Antibody variants against a bacterial DUF4242 protein

One helical lysine of the target, a bacterial DUF4242 domain-containing protein, met both chains of the starting antibody Fv: backbone atoms from the heavy variable domain (VH), and a glutamate and a leucine from the light (VL). All structures and binding effects here were computed rather than measured, and may be mistaken.

Target sequence: MPKYVIERKVPGVGHSTQEEMQKMAQVSNDVLKKLGGEIQWLESFVTDDSIFCIYVAPNEEIVKKHAQMAGFPVDRILKVETVMDPAFSESAIPGQMASKEKTYDKSIRQ

Starting Fv: VH: EVQLVQSGAEVKKPGASVKVSCKASGYDITLDLMHWVRQAPGQGLEWIGGIRVFFGHAFYRRKFQGRVTMTADTSTSTVYMELSSLRSEDTAVYYCARYDVVLGAFDYWGQGTLVTVSS VL: DVQVTQSPSSLSASVGDRVTITCRSSESLTDKYGLNALSWYLHKPGKAPQLLIYEASNRFSGVPDRFSGSGSGTDFTLTISSLQPEDFATYYCQQAFSRLYTFGQGTKVEIK

Co-folded model of the target and the binder:
């Protein structure tokens, strides 16, 4: 199921009180319940002037519906194509059959 | 006890602007949606738009886009609707109403503000 | 835009009568998650509108149980099982399925 990053531009949001943020999280959760579990809120990153919300959803239309029902701004909806983390550097490359042999032992290096 | 108290009646000429206030008590306006609905004489209820005060996020019916602005002053617990370039068909009673996301409905309404647009 | 149309536009009734008002939508108001995005309001001249029914069938707090709502999809009904003197008013349905929050044109219930 696709993952989406939603940007909400909210000047000064990084200085909102915990009470305000808790209540907005409750609004989001109430709307998610009404939508029957096809959309899942993973987490949000609150910066000084924007919130970046991470959702798992079948399409961006349900993400827009969640925002419409909640009255939340949507400045961008970005479909996640790839998730990279530090271990990604060592992931196998699909379709790569023969590679140059390299001799090293990971247990010695770190 | 949630209460929404609106500003008094206004008489305006065509082309002017009007700003209606809605003062809330009994809850925090940053936490719920506030909408505006009007009723012209002999007509039904017509939705104008709403605001999520916490986000400063206003959204308007297309027919009002460009003529309406909704704002809030959290220090006075007051939401405002300003309608510009007034026409005679804008004569109506204007209501503020709280929208409860859990109910999916307007649970508390202001008493209404009559705006009369006449030459 | 989603259109909602009420029937009848007006009716005359006596105290004690059973009154039925319908609301028909141009699009289904029941989404794929089972949400019925329709509410009913009572409105008297010079007073604020009052919420009666939310999500098609749930009575709002303090609303007498003579008021009931039913329906799904495009067809919804408000029923007043035994009309009381305070029930002479205009009734509105309202959809919240789309972001436009459209009201029906109203049904005026008058004393016979």
């Amino acid at each position: 199921m696709p993952k989406y990053v939603i940007e909400r531009k909210v000047p000064g949001v990084g200085h909102s009180t915990q009470e305000e943020m808790q209540k907005m999280a409750q609004v989001s959760n109430d709307v998610l319940k009404k939508l029957g579990g096809e959309i899942q809120w993973l987490e949000s990153f609150v910066t000084d002037d924007s919130i970046f919300c991470i959702y798992v959803a079948p399409n961006e239309e349900i993400v827009k519906k969640h925002a419409q029902m909640a009255g939340f701004p949507v400045d961008r909806i970005l479909k996640v194509e790839t998730v990279m983390d530090p271990a990604f550097s060592e992931s196998a490359i699909p379709g790569q059959m023969a590679s140059k042999e390299k001799t090293y032992d990971k247990s010695i290096r770190q | 006890e949630v209460q929404l108290v609106q500003s008094g009646a206004e008489v305006k000429k065509p082309g002017a602007s009007v700003k209606v206030s809605c003062k809330a008590s009994g809850y925090d306006i940053t936490l719920d949606l506030m909408h505006w609905v009007r009723q012209a004489p002999g007509q039904g209820l017509e939705w104008i738009g709403g605001i999520r005060v916490f986000f400063g996020h206003a959204f308007y019916r297309r027919k009002f886009q460009g003529r309406v602005t909704m704002t809030a002053d959290t220090s006075t617990s007051t939401v405002y609707m300003e309608l510009s370039s007034l026409r005679s068909e804008d004569t109506a009673v204007y209501y503020c109403a709280r929208y409860d996301v859990v109910l999916g409905a307007f649970d508390y309404w202001g008493q209404g503000t009559l705006v009369t647009v006449s030459s | 835009d989603v259109q909602v149309t009420q029937s009848p536009s007006s009716l005359s009734a006596s105290v004690g009568d059973r009154v039925t008002i319908t609301c028909r939508s141009s699009e289904s108001l029941t989404d794929k998650y089972g949400l019925n995005a329709l509410s009913w309001y009572l409105h008297k001249p010079g007073k604020a509108p009052q919420l009666l029914i939310y999500e098609a069938s749930n009575r709002f707090s303090g609303v007498p149980d003579r008021f009931s709502g039913s329906g799904s999809g495009t067809d919804f009904t408000l029923t007043i099982s035994s009309l009381q003197p305070e029930d002479f008013a205009t009734y509105y349905c309202q959809q919240a399925f789309s972001r436009l929050y459209t009201f029906g044109q109203g049904t005026k219930v008058e004393i016979k």

Numbering runs sequentially along each chain rather than by an antibody scheme, and the lysine is target K34. Each variant was built on and compared with the template, the best design up to that point.

VH L33V, in CDR-H1, came out behind in the prediction. The leucine had rested against target G71, whereas the valine variant could not be placed reliably. Glycine leaves its backbone exposed, and the shorter valine may have been unable to cover it. Leucine stayed.

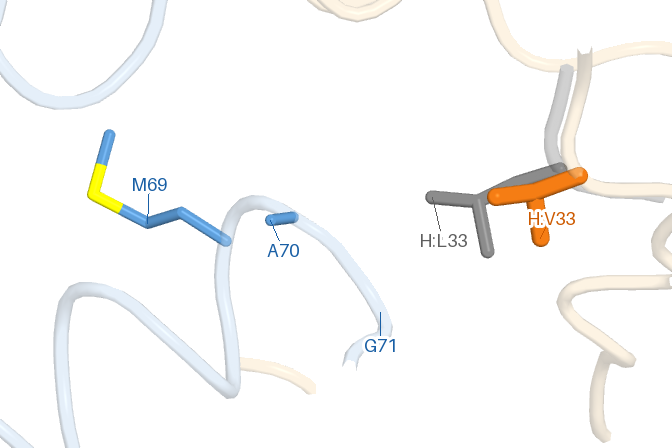
VH L33V, with the old side chain in gray, the new in orange, and target M69, A70 and G71 in blue. Only one of the repeated predictions is pictured each time, with dashes for its possible hydrogen bonds; a bond that most other predictions lack is treated as absent in the text.

VL D31S with VL E55Q was strongly disfavored by the calculation and was set aside. VL D31, in CDR-L1, had only grazed target K65, while VL E55, in CDR-L2, had formed a salt bridge with target K34. The variant gave no dependable structure. Glutamine keeps glutamate's shape without its charge, so loss of the bridge is a plausible cause, although neither mutation was tested alone.

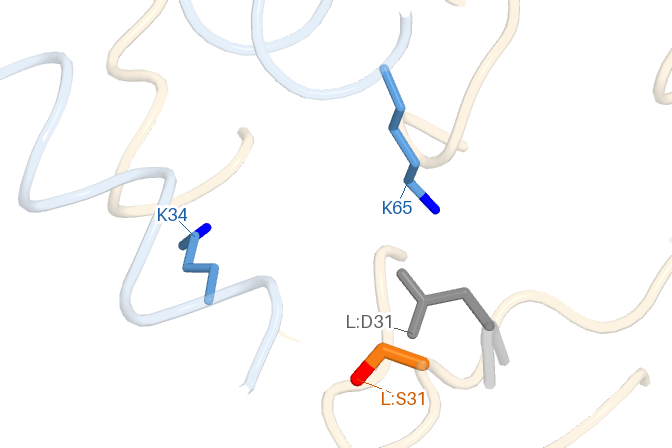
VL D31S near target K34 and K65, with the variant laid onto the earlier design's pose.

VL S98G, in CDR-L3, left predicted binding about the same. The serine had brushed target Q68. The glycine formed a backbone hydrogen bond to that residue, but VL Y101 lost its own bond to it. One bond seems to have replaced the other, and the template was unchanged.

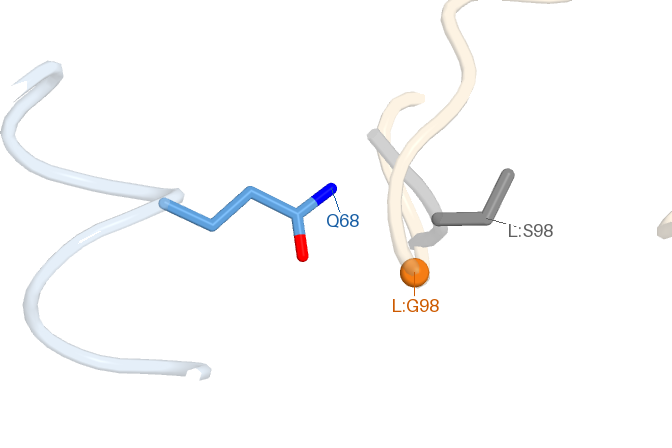
VL S98G beside target Q68.

VH R52N, in CDR-H2, was predicted to weaken binding. The arginine had hydrogen-bonded to the backbone of target A70 and lain against target G71. Asparagine can also donate hydrogen bonds but may have lacked the reach, a tentative explanation because the variant's placement was uncertain. Arginine was retained.

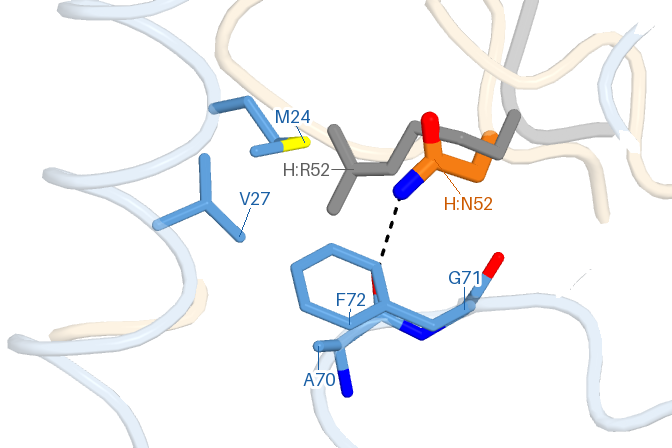
VH R52N with target M24, V27, A70, G71 and F72.

VH V101I, in CDR-H3, came out about level with the template and was not adopted. The backbone hydrogen bond to target K34 survived, and the larger side chain reached target V31 and A70. However, VL Y101 lost its hydrogen bond to target Q68, which may have offset the added packing.

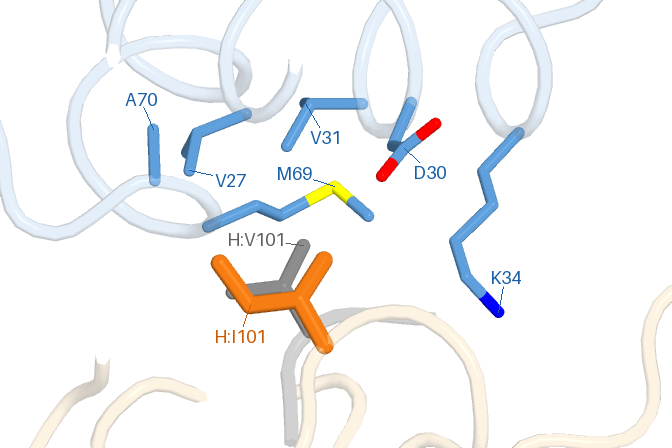
VH V101I among target V27, D30, V31, K34, M69 and A70.

VH L31F, in CDR-H1, was predicted to strengthen binding greatly. Leucine had packed against target K23 alone, whereas phenylalanine covered target E20, K23 and M24, neighbors on one helical face. Even charged residues have nonpolar stems, and a broad ring probably buried these well alongside the methionine. The gain came despite VH F54 leaving target S16 and VL Y101 losing its bond to target Q68. This variant became the template.

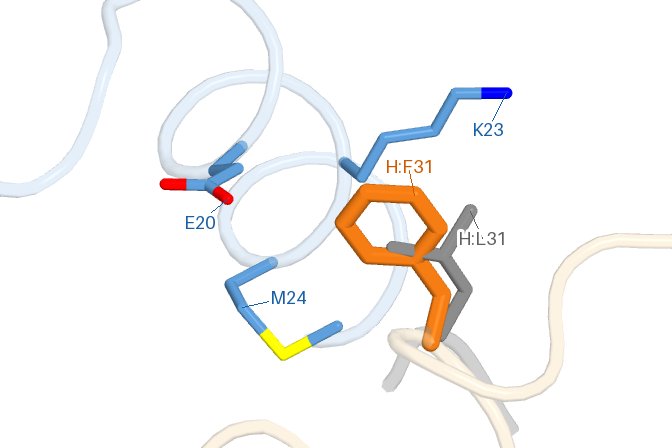
VH L31F with target E20, K23 and M24.

VH H57M with VL F97H fell far behind in the prediction. In CDR-H2, methionine kept the histidine's contacts with target F72 and P73 and added target G71. In CDR-L3, the new histidine skimmed target K65 and Q68, where phenylalanine had skimmed only the lysine. Elsewhere some contacts formed, while VH L33 parted from target G71 and VH F55 from target I51. These mixed changes did not explain so large a drop. Neither mutation was kept.

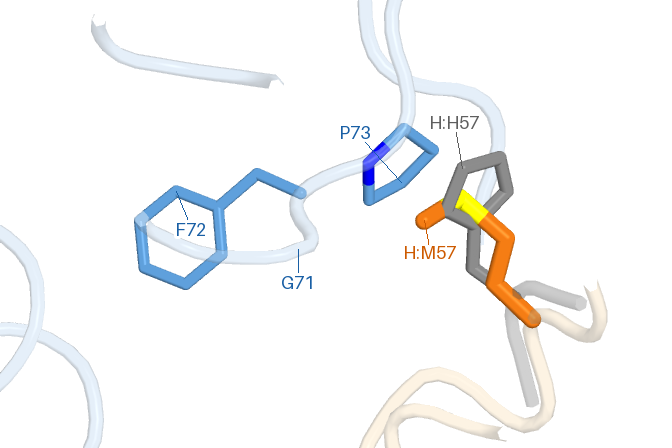
VH H57M with target G71, F72 and P73.

VH F59Y, in CDR-H2, was disfavored by the calculation. Both rings made only glancing contact with target G71, so the contacts offered no reason why an added hydroxyl should matter. Phenylalanine remained.

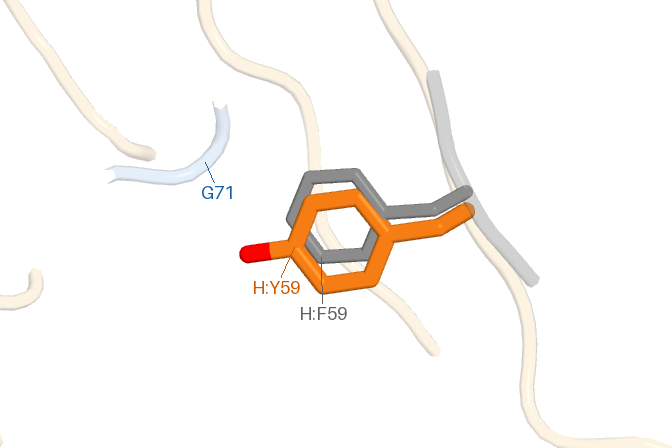
VH F59Y near target G71.

VH F55M, also in CDR-H2, made little difference to predicted binding. Phenylalanine had occupied a hydrophobic patch formed by target V10, M24, I51, F72 and P73. Methionine reached all but the isoleucine, while VH F54 regained target S16 and VL Y101 its bond to target Q68. A flexible nonpolar chain apparently served about as well as a ring here, and the template kept its phenylalanine.

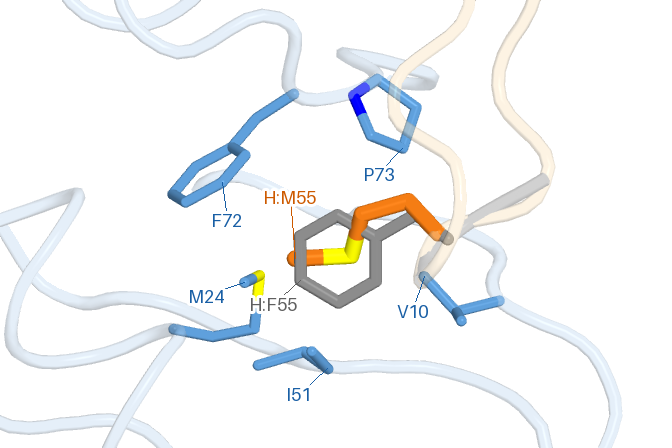
VH F55M among target V10, M24, I51, F72 and P73.

VH L33A with VL Y33M was predicted to weaken binding sharply and was discarded. Alanine gave up the leucine's contact with target G71 and found no lasting replacement. In CDR-L1, the tyrosine had spread across target L35, G36, E38 and I62, of which methionine retained only the glycine. New contacts from VH F54 and VH F59 evidently did not compensate. Both mutations removed packing, so their shares of the loss could not be separated.

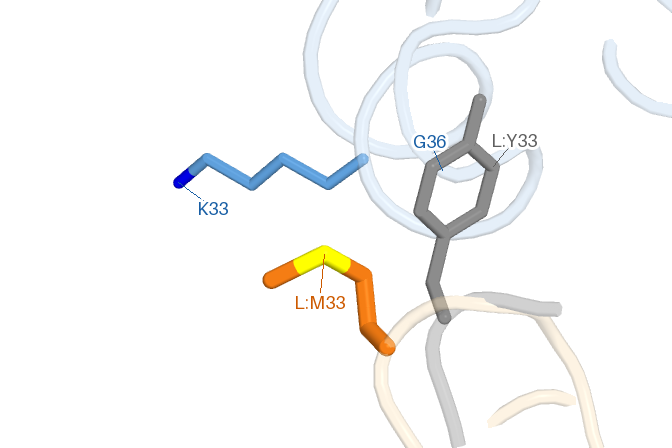
VL Y33M near target K33 and G36, with the old binder laid onto the new pose.

VH G104L, in CDR-H3, came out ahead in the prediction. Glycine had scarcely reached target K34, whereas leucine settled against it. VL L35 also gained contact with target M69, although VL Y33 drew away from target E38. The leucine probably filled space beside the lysine's hydrocarbon stem, complementing the polar partners of its charged tip. It joined VH F31 in the template.

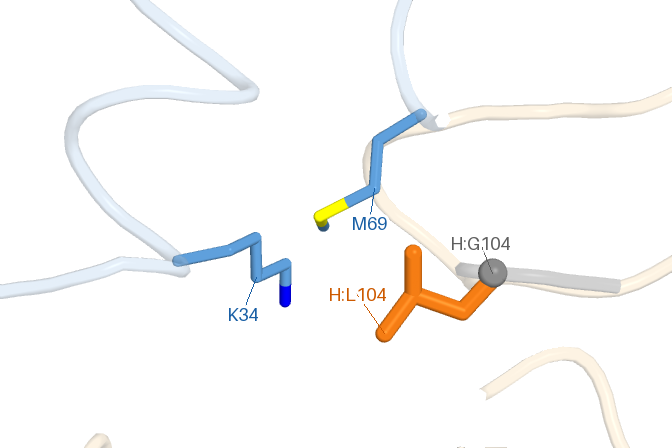
VH G104L with target K34 and M69.

VL D31E with VL G34N, both in CDR-L1, was favored by the calculation. The aspartate had lightly touched target K65, but neither new residue made persistent contact with the target, nor had the glycine. Direct contacts therefore did not explain the gain, though an effect on loop shape is possible. Both mutations entered the template, with their individual effects unknown.

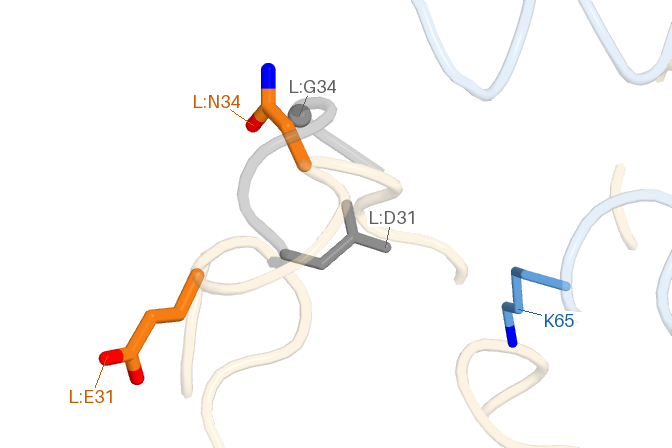
VL D31E and VL G34N, shown with target K65.

VH R52K came out far behind in the prediction. In this template, arginine had packed against target V27 and G71 and hydrogen-bonded to the backbone of target A70. Lysine kept only the glycine contact, while VH F54 lost target M21 and VH F55 lost target I51. Together with the asparagine variant, this suggested that neither positive charge nor a short hydrogen-bond donor could replace arginine's long reach and flat guanidinium group. Arginine again stayed.

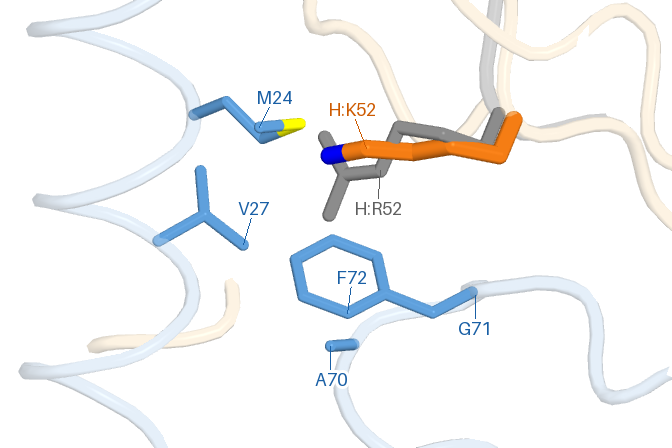
VH R52K with target M24, V27, A70, G71 and F72.

VH F54V, in CDR-H2, was heavily disfavored by the calculation and was not carried forward. The ring had lain across target E20, M21 and M24, whereas valine only just reached the last of these. VH F31 also lost target M24, and VH F55 lost target I51. The three rings may have worked as a cluster, so that shrinking one unsettled its neighbors.

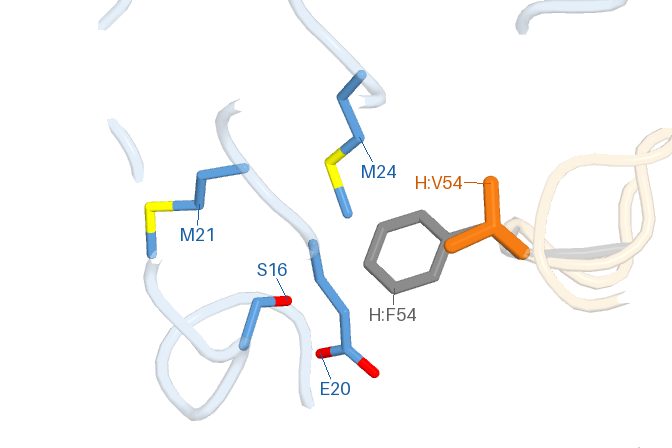
VH F54V with target S16, E20, M21 and M24.

VH F59R with VH L104N was predicted to weaken binding greatly. Arginine packed against target Q68, replacing the phenylalanine's faint contact with target G71. Asparagine lost the leucine's packing against target K34 and merely brushed target M69. That fits a preference for nonpolar bulk at VH 104, but VH 59 had also been sensitive to change, so either mutation could have contributed. The template stood.

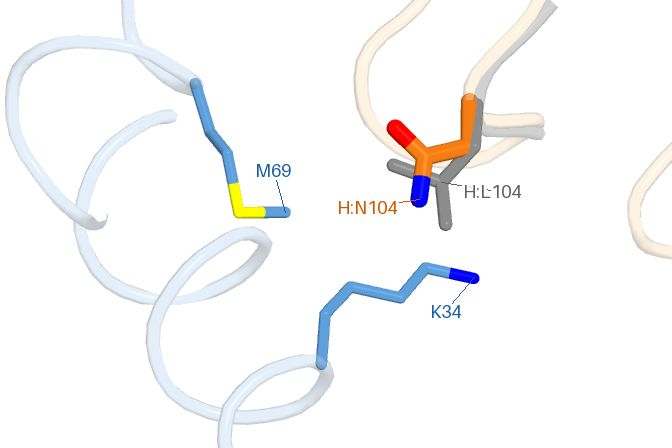
VH L104N with target K34 and M69.

The best design overall carried VH L31F, VH G104L, VL D31E and VL G34N. It came out far ahead of the start in the prediction, and its interface was modelled with confidence.

Final Fv: VH: EVQLVQSGAEVKKPGASVKVSCKASGYDITFDLMHWVRQAPGQGLEWIGGIRVFFGHAFYRRKFQGRVTMTADTSTSTVYMELSSLRSEDTAVYYCARYDVVLLAFDYWGQGTLVTVSS VL: DVQVTQSPSSLSASVGDRVTITCRSSESLTEKYNLNALSWYLHKPGKAPQLLIYEASNRFSGVPDRFSGSGSGTDFTLTISSLQPEDFATYYCQQAFSRLYTFGQGTKVEIK

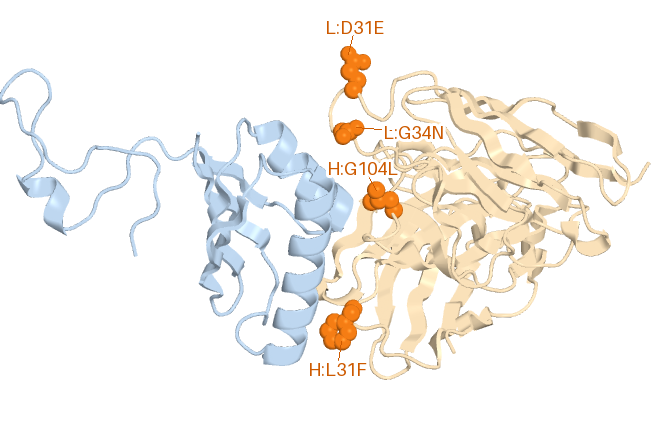
The whole final complex, with the target in pale blue, the binder in pale orange, and side chains that differ from the start as orange spheres.

Taken together, the predictions favored large nonpolar side chains around target M24: phenylalanine at VH 31 and VH 54, and phenylalanine or methionine at VH 55. Beside these they favored arginine at VH 52, reaching the backbone of target A70, and leucine at VH 33. Target K34 was best served by a combination of leucine packing from VH 104, a backbone hydrogen bond from VH V102 and a salt bridge from VL E55. That glutamate, VL Y33 and VH H57 all sat in the final interface, though the case for keeping them rested on paired mutations, as did the case for VL E31 and VL N34. The calculation argued against shortening VH L33 or VH F54, against asparagine at VH 52, and even against the seemingly conservative VH R52K and VH F59Y.